The target is ribonuclease VapC22.

Target sequence: MAGSGVILDTHALLWMDRDDPALGAQARTLIEAAWRSGRVAVSAISFWEVAMLAERGRVVLPEPVTQWRHGWLQAGLEEVPVDGGIALLATQLRDSHRDSADRFIIATAMHRHATLVTADRLILDWPGGLSRQAADV

Starting nanobody, numbered sequentially along its chain: EVQLVESGGGLVQPGGSLTLSCAASGSIASFGFVAWYRQAPGKKRELVAGIIIKGFKFYMDSVKGRFTISRDNAKNSVYLQMNSLRAEDTAVYYCAALRVVRSYHEYYWGQGTLVTVSS

The predicted pose of the binder on its target:
Amino acid sequence: MAGSGVILDTHALLWMDRDDPALGAQARTLIEAAWRSGRVAVSAISFWEVAMLAERGRVVLPEPVTQWRHGWLQAGLEEVPVDGGIALLATQLRDSHRDSADRFIIATAMHRHATLVTADRLILDWPGGLSRQAADV
Amino acid sequence: EVQLVESGGGLVQPGGSLTLSCAASGSIASFGFVAWYRQAPGKKRELVAGIIIKGFKFYMDSVKGRFTISRDNAKNSVYLQMNSLRAEDTAVYYCAALRVVRSYHEYYWGQGTLVTVSS
């Protein structure tokens, strides 16, 4: 079915960027298969998160964030904008103690009918209808 | 545009080693993903190893721990170090590079180099 794919959350993207061994074998297999068909994406919100983390000294990038983002897009990563449909869907996520970025990322994955790759236990344990792959297994 | 030329193939005994090289005629730095594929007679072409421009690497299960992919943007080259070779590794090996132009994925392929593992 066209449109099936993988959405990485922000931490999974950063693990991929560093080739971090915390990114587990099952997640790597899923990402590899989706990468060949151009079906690995992130929410545009993830680039905002990375920029905020870098500004606060929580993440060190090898280059300015604008160039870093451009490199990922040139590598074949798709960026999904936060349009009005995704934004409204994010407001409908029930009983979430997650911040706004998590809601946008979850909504993006739901909108795309994609599997969300994440190590966040709050997202993995969320009772809502979301296809998920733990990033650390 | 950019042409890929493989080299380093040949006949090798089981347990031996080979280094495959892939030279690009232009700048390889613009390619976000480069890879080695192989095709044995009567089989589908399969991904052996790939590396994205950020350094993330992919390997098929049967070559993990034996093969290492690398890229050298300054030399416009991609390499595959193959150790502990087995008869099942016999195939034509192809270098491939991906360029994303707007939303289109463009793959460039080399002509292939033959690796034969035989006692």

All structures and binding changes described here are computational predictions, not measurements.

Mutating isoleucine 53 to arginine in CDR2 of the starting nanobody favorably shifts predicted binding. Ile53 only grazes the target's Gly71 and Ala75, whereas Arg53 lies against both, reaches Trp72, and forms salt bridges with Asp17 and Glu63. Arginine probably suits this spot because its long stem can pack while its charged tip meets the acids. Although the binder's Lys54 gives up its own packing on Gly71 and Trp72, this mutant becomes the current lead.

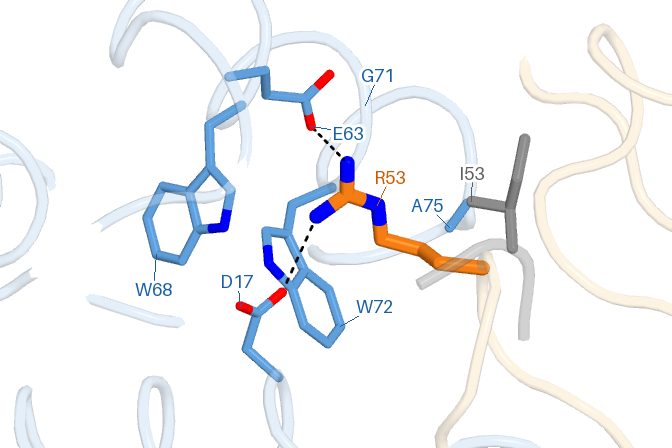
Isoleucine 53 to arginine, with the old side chain gray, the new one orange, and target residues including Asp17, Glu63 and Trp72 blue. Here and below, any dashes link polar atoms that lie close in one sampled model; the text goes by what most predictions agree on, which may be fewer bonds.

Following mutation of leucine 98 to threonine in CDR3, the modelled complex is about equally stable. Leu98 brushes the target's Ala75, and Thr98 has no lasting contact. The binder's Val100 gains a backbone hydrogen bond with target Gln74 while its Leu47 leaves target Glu32, changes that may offset each other. The current lead keeps leucine.

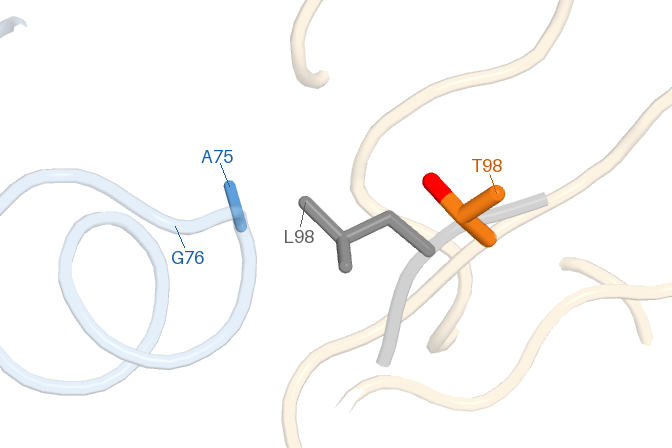
Leucine 98 to threonine, beside the target's Ala75 and Gly76.

With histidine 105 changed to glutamine in CDR3, the nanobody is predicted to bind about as strongly as before. A marginal contact with the target's Gly38 gives way to a hydrogen bond to the backbone of its Arg36. Lost packing elsewhere, of binder Phe33 on target Trp35 and binder Leu47 on target Glu32, may cancel any benefit. The mutation is not kept.

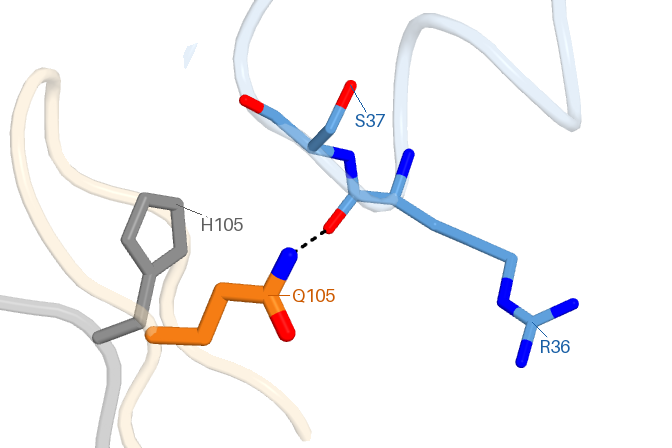
Histidine 105 to glutamine near target Arg36 and Ser37, with the old binder overlaid on the new pose.

The isoleucine 52 to leucine mutant is expected to engage the target less strongly than the current lead. In CDR2, Ile52 rests against the target's Met16, Trp35 and Trp72, but leucine retains only the tryptophans. The binder's Arg53 also loses both salt bridges, and new contacts from its Lys54 and Phe58 apparently do not compensate. Shape seems to matter on this hydrophobic patch, since the two side chains differ only in branching. Ile52 stays.

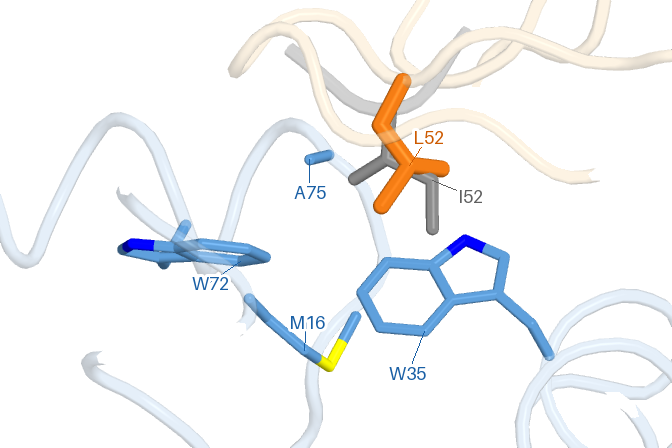
Isoleucine 52 to leucine, among the target's Met16, Trp35 and Trp72.

Changing histidine 105 to alanine in the current lead shifts computed binding favorably. Alanine merely skims the target's Arg36, but the backbone of binder Gly32 gains a hydrogen bond to target Trp35, and binder Arg102 gains packing and a salt bridge with target Glu78. A side chain smaller than histidine or glutamine may let the loops settle more closely. This mutant becomes the current lead.

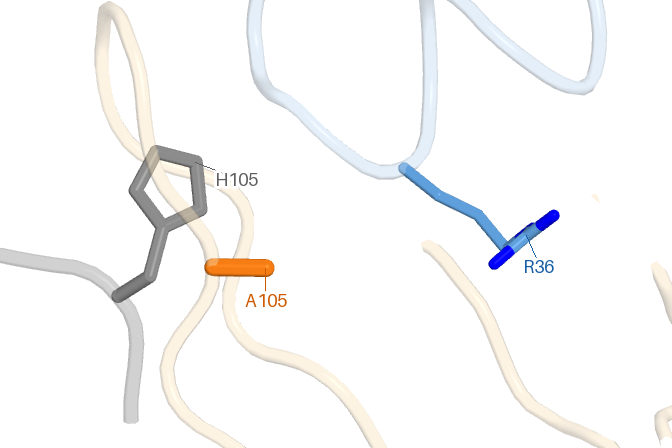
Histidine 105 to alanine near target Arg36, with the old binder overlaid on the new pose.

Following mutation of glycine 32 to lysine in CDR1, the complex is predicted to be far less stable. Gly32 hydrogen-bonds through its backbone to the target's Trp35, and so close an approach may leave no room for a long side chain. The mutant cannot be placed reliably on the target, so its contacts are unknown. Glycine stays.

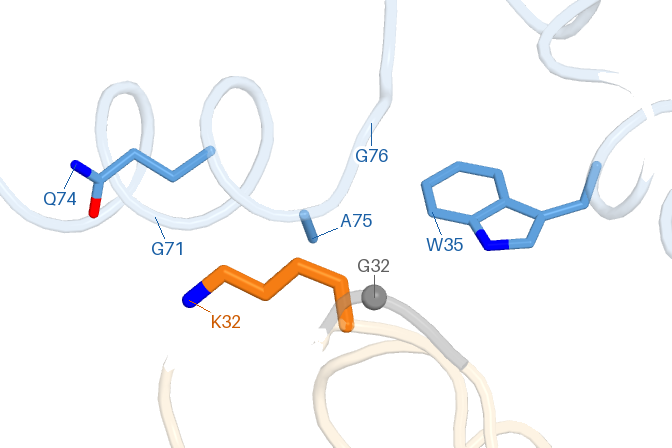
Glycine 32 to lysine near target Trp35, Gln74 and Ala75, with the mutant overlaid on the earlier pose.

After phenylalanine 33 is changed to methionine, the nanobody is predicted to bind more strongly. Both residues at this CDR1 position lie against the target's Trp35 and Arg36, so the contacts alone do not explain the gain. A flexible chain may simply fit there better than a rigid ring. Met33 joins the current lead.

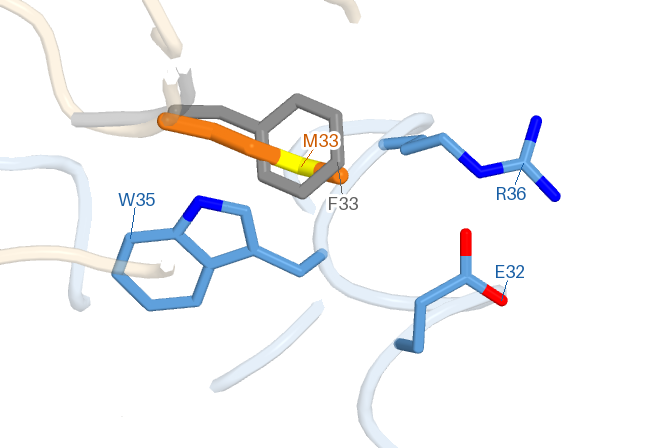
Phenylalanine 33 to methionine, beside the target's Glu32, Trp35 and Arg36.

The tyrosine 104 to valine mutant, as modelled, engages the target less strongly than the current lead. Tyr104 in CDR3 shares a backbone-to-backbone hydrogen bond with the target's Ser37, while valine holds no consistent contact. Neighboring residues find new partners, but the binder's Gly32 and Val100 both lose their hold on target Trp35. Valine, which branches next to the backbone, may favor a different loop shape. Tyr104 is retained.

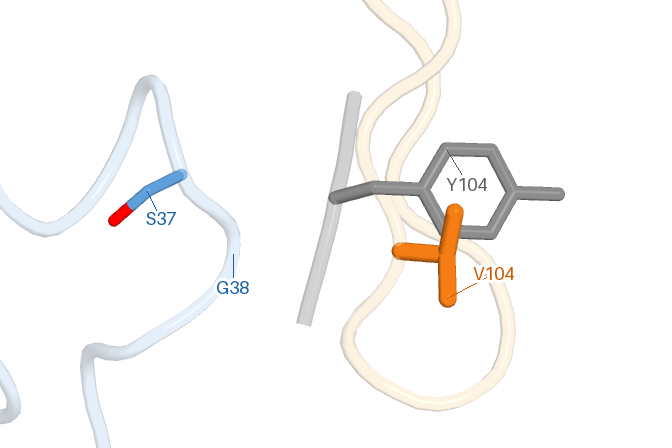
Tyrosine 104 to valine, beside the target's Ser37 and Gly38.

The mutation of arginine 102 to tyrosine, placed in the current lead, unfavorably shifts predicted binding. Arg102 in CDR3 packs against the target's Glu78 and pairs with its charge, despite the nearby positive charge of target Arg112. Tyrosine finds no stable partner, and the backbone hydrogen bonds of binder Gly32 and Tyr104 disappear too. The salt bridge probably helps anchor the loop, and arginine stays.

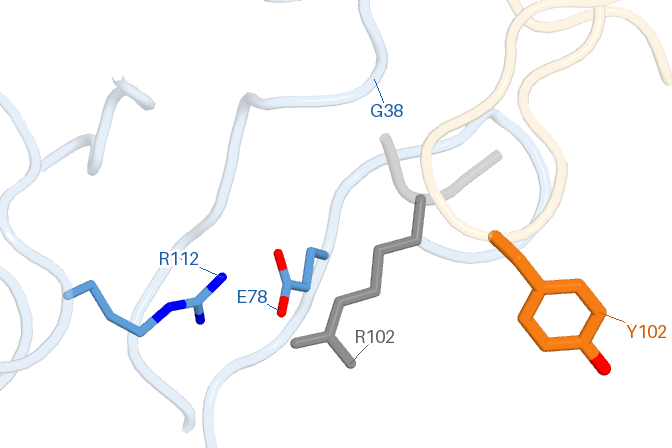
Arginine 102 to tyrosine, near the target's Gly38, Glu78 and Arg112.

Following mutation of phenylalanine 56 to glutamate in CDR2, the modelled complex is far less stable. The ring of Phe56 covers the target's Met16, Leu23 and Arg28, whereas the mutant yields no trustworthy bound arrangement. Glutamate could in principle pair with Arg28, but a charge is probably a poor substitute for a ring beside methionine and leucine. The current lead is unchanged.

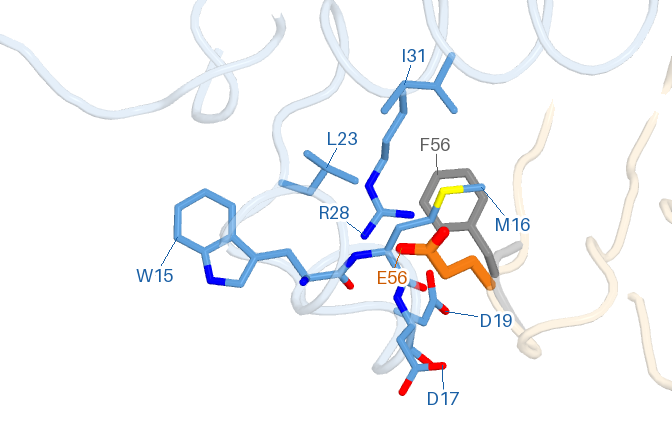
Phenylalanine 56 to glutamate near target Met16, Leu23 and Arg28, with the mutant overlaid on the earlier pose.

The methionine 33 to valine mutant is predicted to engage the target far less strongly than the current lead. Where methionine packs against the target's Trp35 and Arg36, valine makes only glancing contact with Trp35 and Ala75. The nanobody shifts, and its Gly32 and Arg53 lose their bonds to target Trp35 and Asp17, respectively. Valine seems to lack the reach that methionine and phenylalanine share, and Met33 remains.

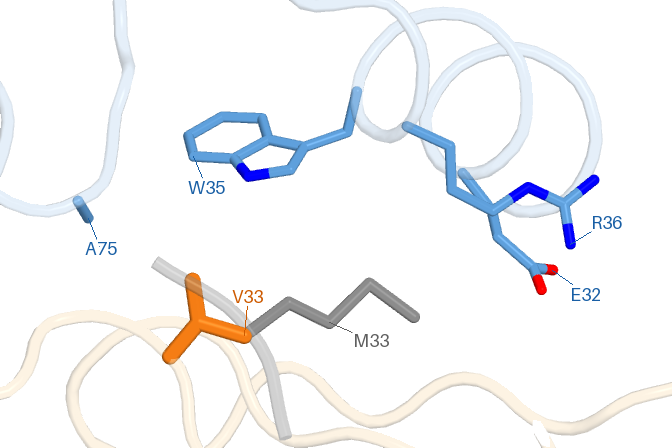
Methionine 33 to valine, near the target's Trp35, Arg36 and Ala75.

Changing arginine 53 back to isoleucine in the current lead shifts computed binding unfavorably. Isoleucine still sits against the target's Trp72 and Ala75, but the salt bridges to Asp17 and Glu63 and the packing on Gly71 are gone. This supports the idea that the site rewards charge and length together. Arg53 is kept.

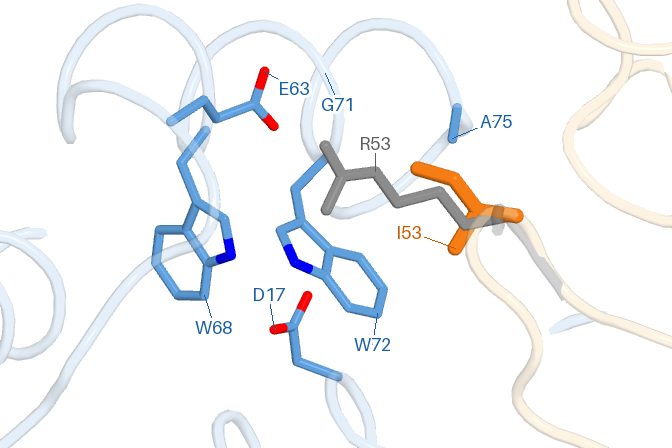
Arginine 53 to isoleucine, among the target's Asp17, Glu63, Trp72 and Ala75.

Following mutation of glycine 32 to leucine, the predicted complex is far less stable. The nanobody adopts a different pose, with leucine against the target's Gly71 and Trp72 in place of glycine's backbone bond to Trp35. Because an uncharged residue fares badly just as lysine does, bulk is the likelier problem. The mutant is set aside.

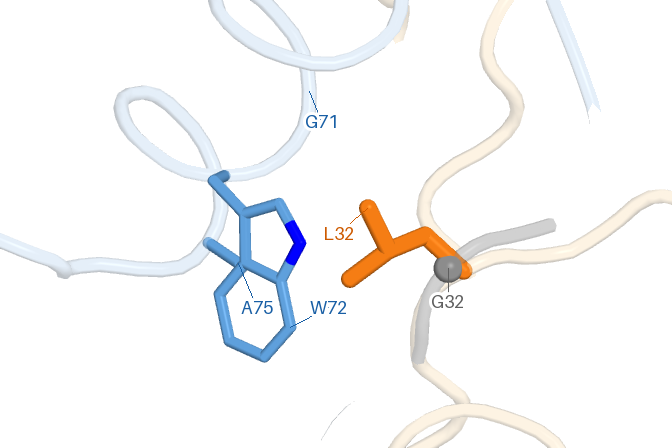
Glycine 32 to leucine near target Gly71, Trp72 and Ala75, with the old binder overlaid on the new pose.

With glycine 55 changed to asparagine in CDR2, the nanobody is expected to bind more strongly. Glycine has only a faint contact with the target's Asp19, while asparagine hydrogen-bonds to the backbone of its Asp17. This position evidently has room for a side chain that reaches the target. The mutant becomes the current lead.

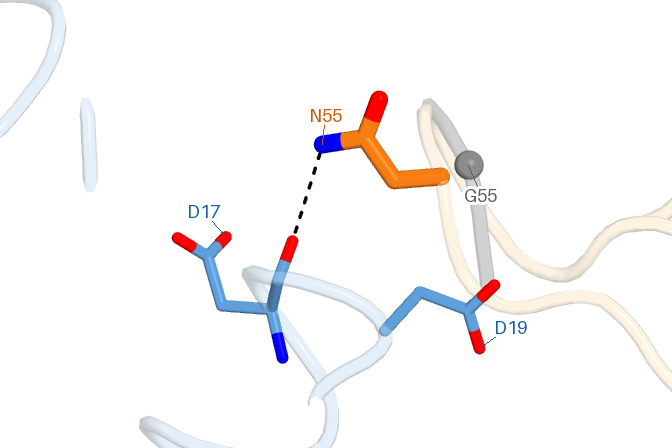
Glycine 55 to asparagine, beside the target's Asp17 and Asp19.

The asparagine 55 to leucine mutant is predicted to engage the target about as strongly as the current lead. It trades the hydrogen bond to the target's Asp17 for packing against its Arg18. That bond therefore seems replaceable, with either a polar or a nonpolar contact serving here. The current lead keeps asparagine.

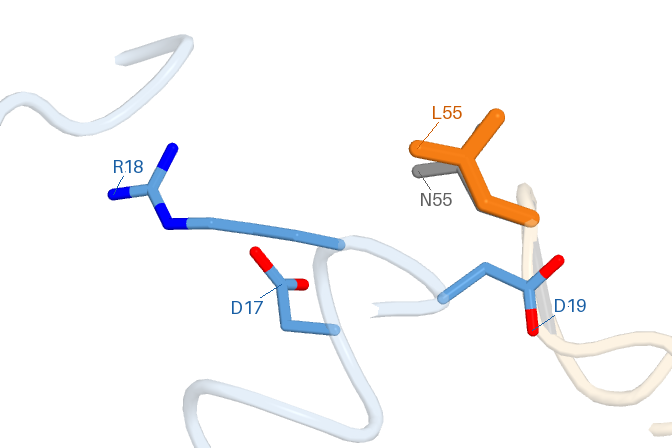
Asparagine 55 to leucine, beside the target's Asp17, Arg18 and Asp19.

Mutating glycine 32 to tryptophan in the current lead unfavorably shifts modelled binding. Instead of glycine's bond to target Trp35, the new ring lies against the target's Glu63, Trp68, Gly71 and Trp72 and hydrogen-bonds to the Gly71 backbone, with the nanobody docked differently. These contacts may explain why the penalty is milder than with lysine or leucine, but they do not appear to repay the loss of the earlier pose. Gly32 stays.

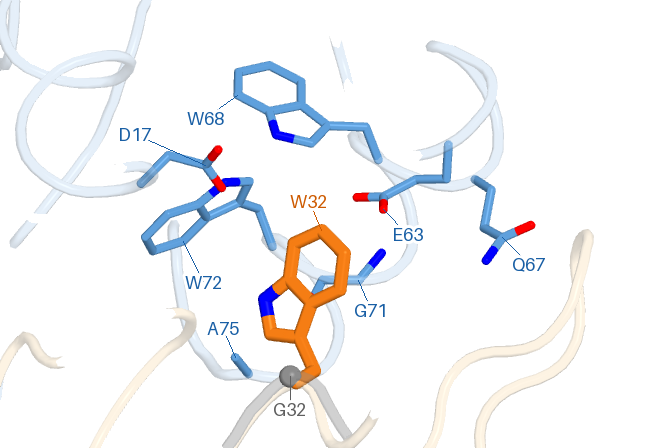
Glycine 32 to tryptophan near target Glu63, Trp68, Gly71 and Trp72, with the old binder overlaid on the new pose.

The best design of the series combines phenylalanine 33 to methionine, isoleucine 53 to arginine, glycine 55 to asparagine and histidine 105 to alanine. It is predicted to bind far better than the starting nanobody, and its interface is modelled with confidence.

Final sequence: EVQLVESGGGLVQPGGSLTLSCAASGSIASFGMVAWYRQAPGKKRELVAGIIRKNFKFYMDSVKGRFTISRDNAKNSVYLQMNSLRAEDTAVYYCAALRVVRSYAEYYWGQGTLVTVSS

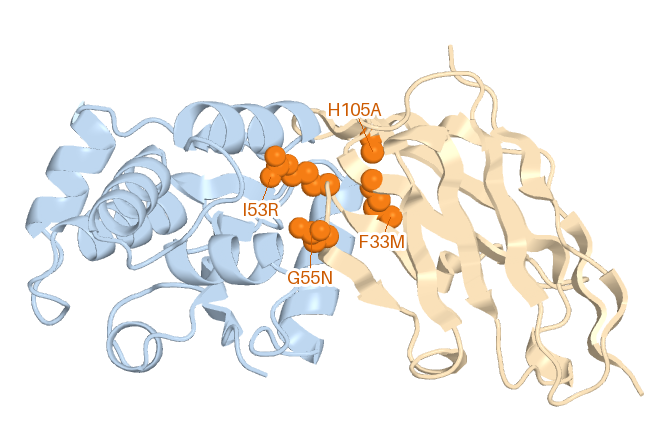
The whole final complex, with the target pale blue, the binder pale orange, and side chains that differ from the start as orange spheres.

Against VapC22, the predictions favor a CDR2 that combines hydrophobic fit with positive charge. The binder's Ile52 fits against target Met16 and Trp35, and its aromatic Phe56 covers target Met16, Leu23 and Arg28. Binder Arg53 reaches the target's Asp17 and Glu63, with binder Lys54 also pairing with Glu63. Position 55 benefits from a side chain that touches the target, with asparagine and leucine doing about equally well.

In CDR1, the predictions favor glycine at 32, whose backbone bonds to target Trp35, and a long, flexible, nonpolar residue at 33 lying across target Trp35 and Arg36. In CDR3, they favor arginine at 102 opposite target Glu78, tyrosine at 104 with its backbone bonded to target Ser37, and a small residue at 105, while position 98 accepts leucine or threonine.

The changes to avoid, by these predictions, are bulk at binder position 32, a short branched residue at 33 or 104, altered branching at 52, a negative charge at 56, and loss of the arginine at 53 or 102. A new contact is best judged together with what it displaces elsewhere in the interface.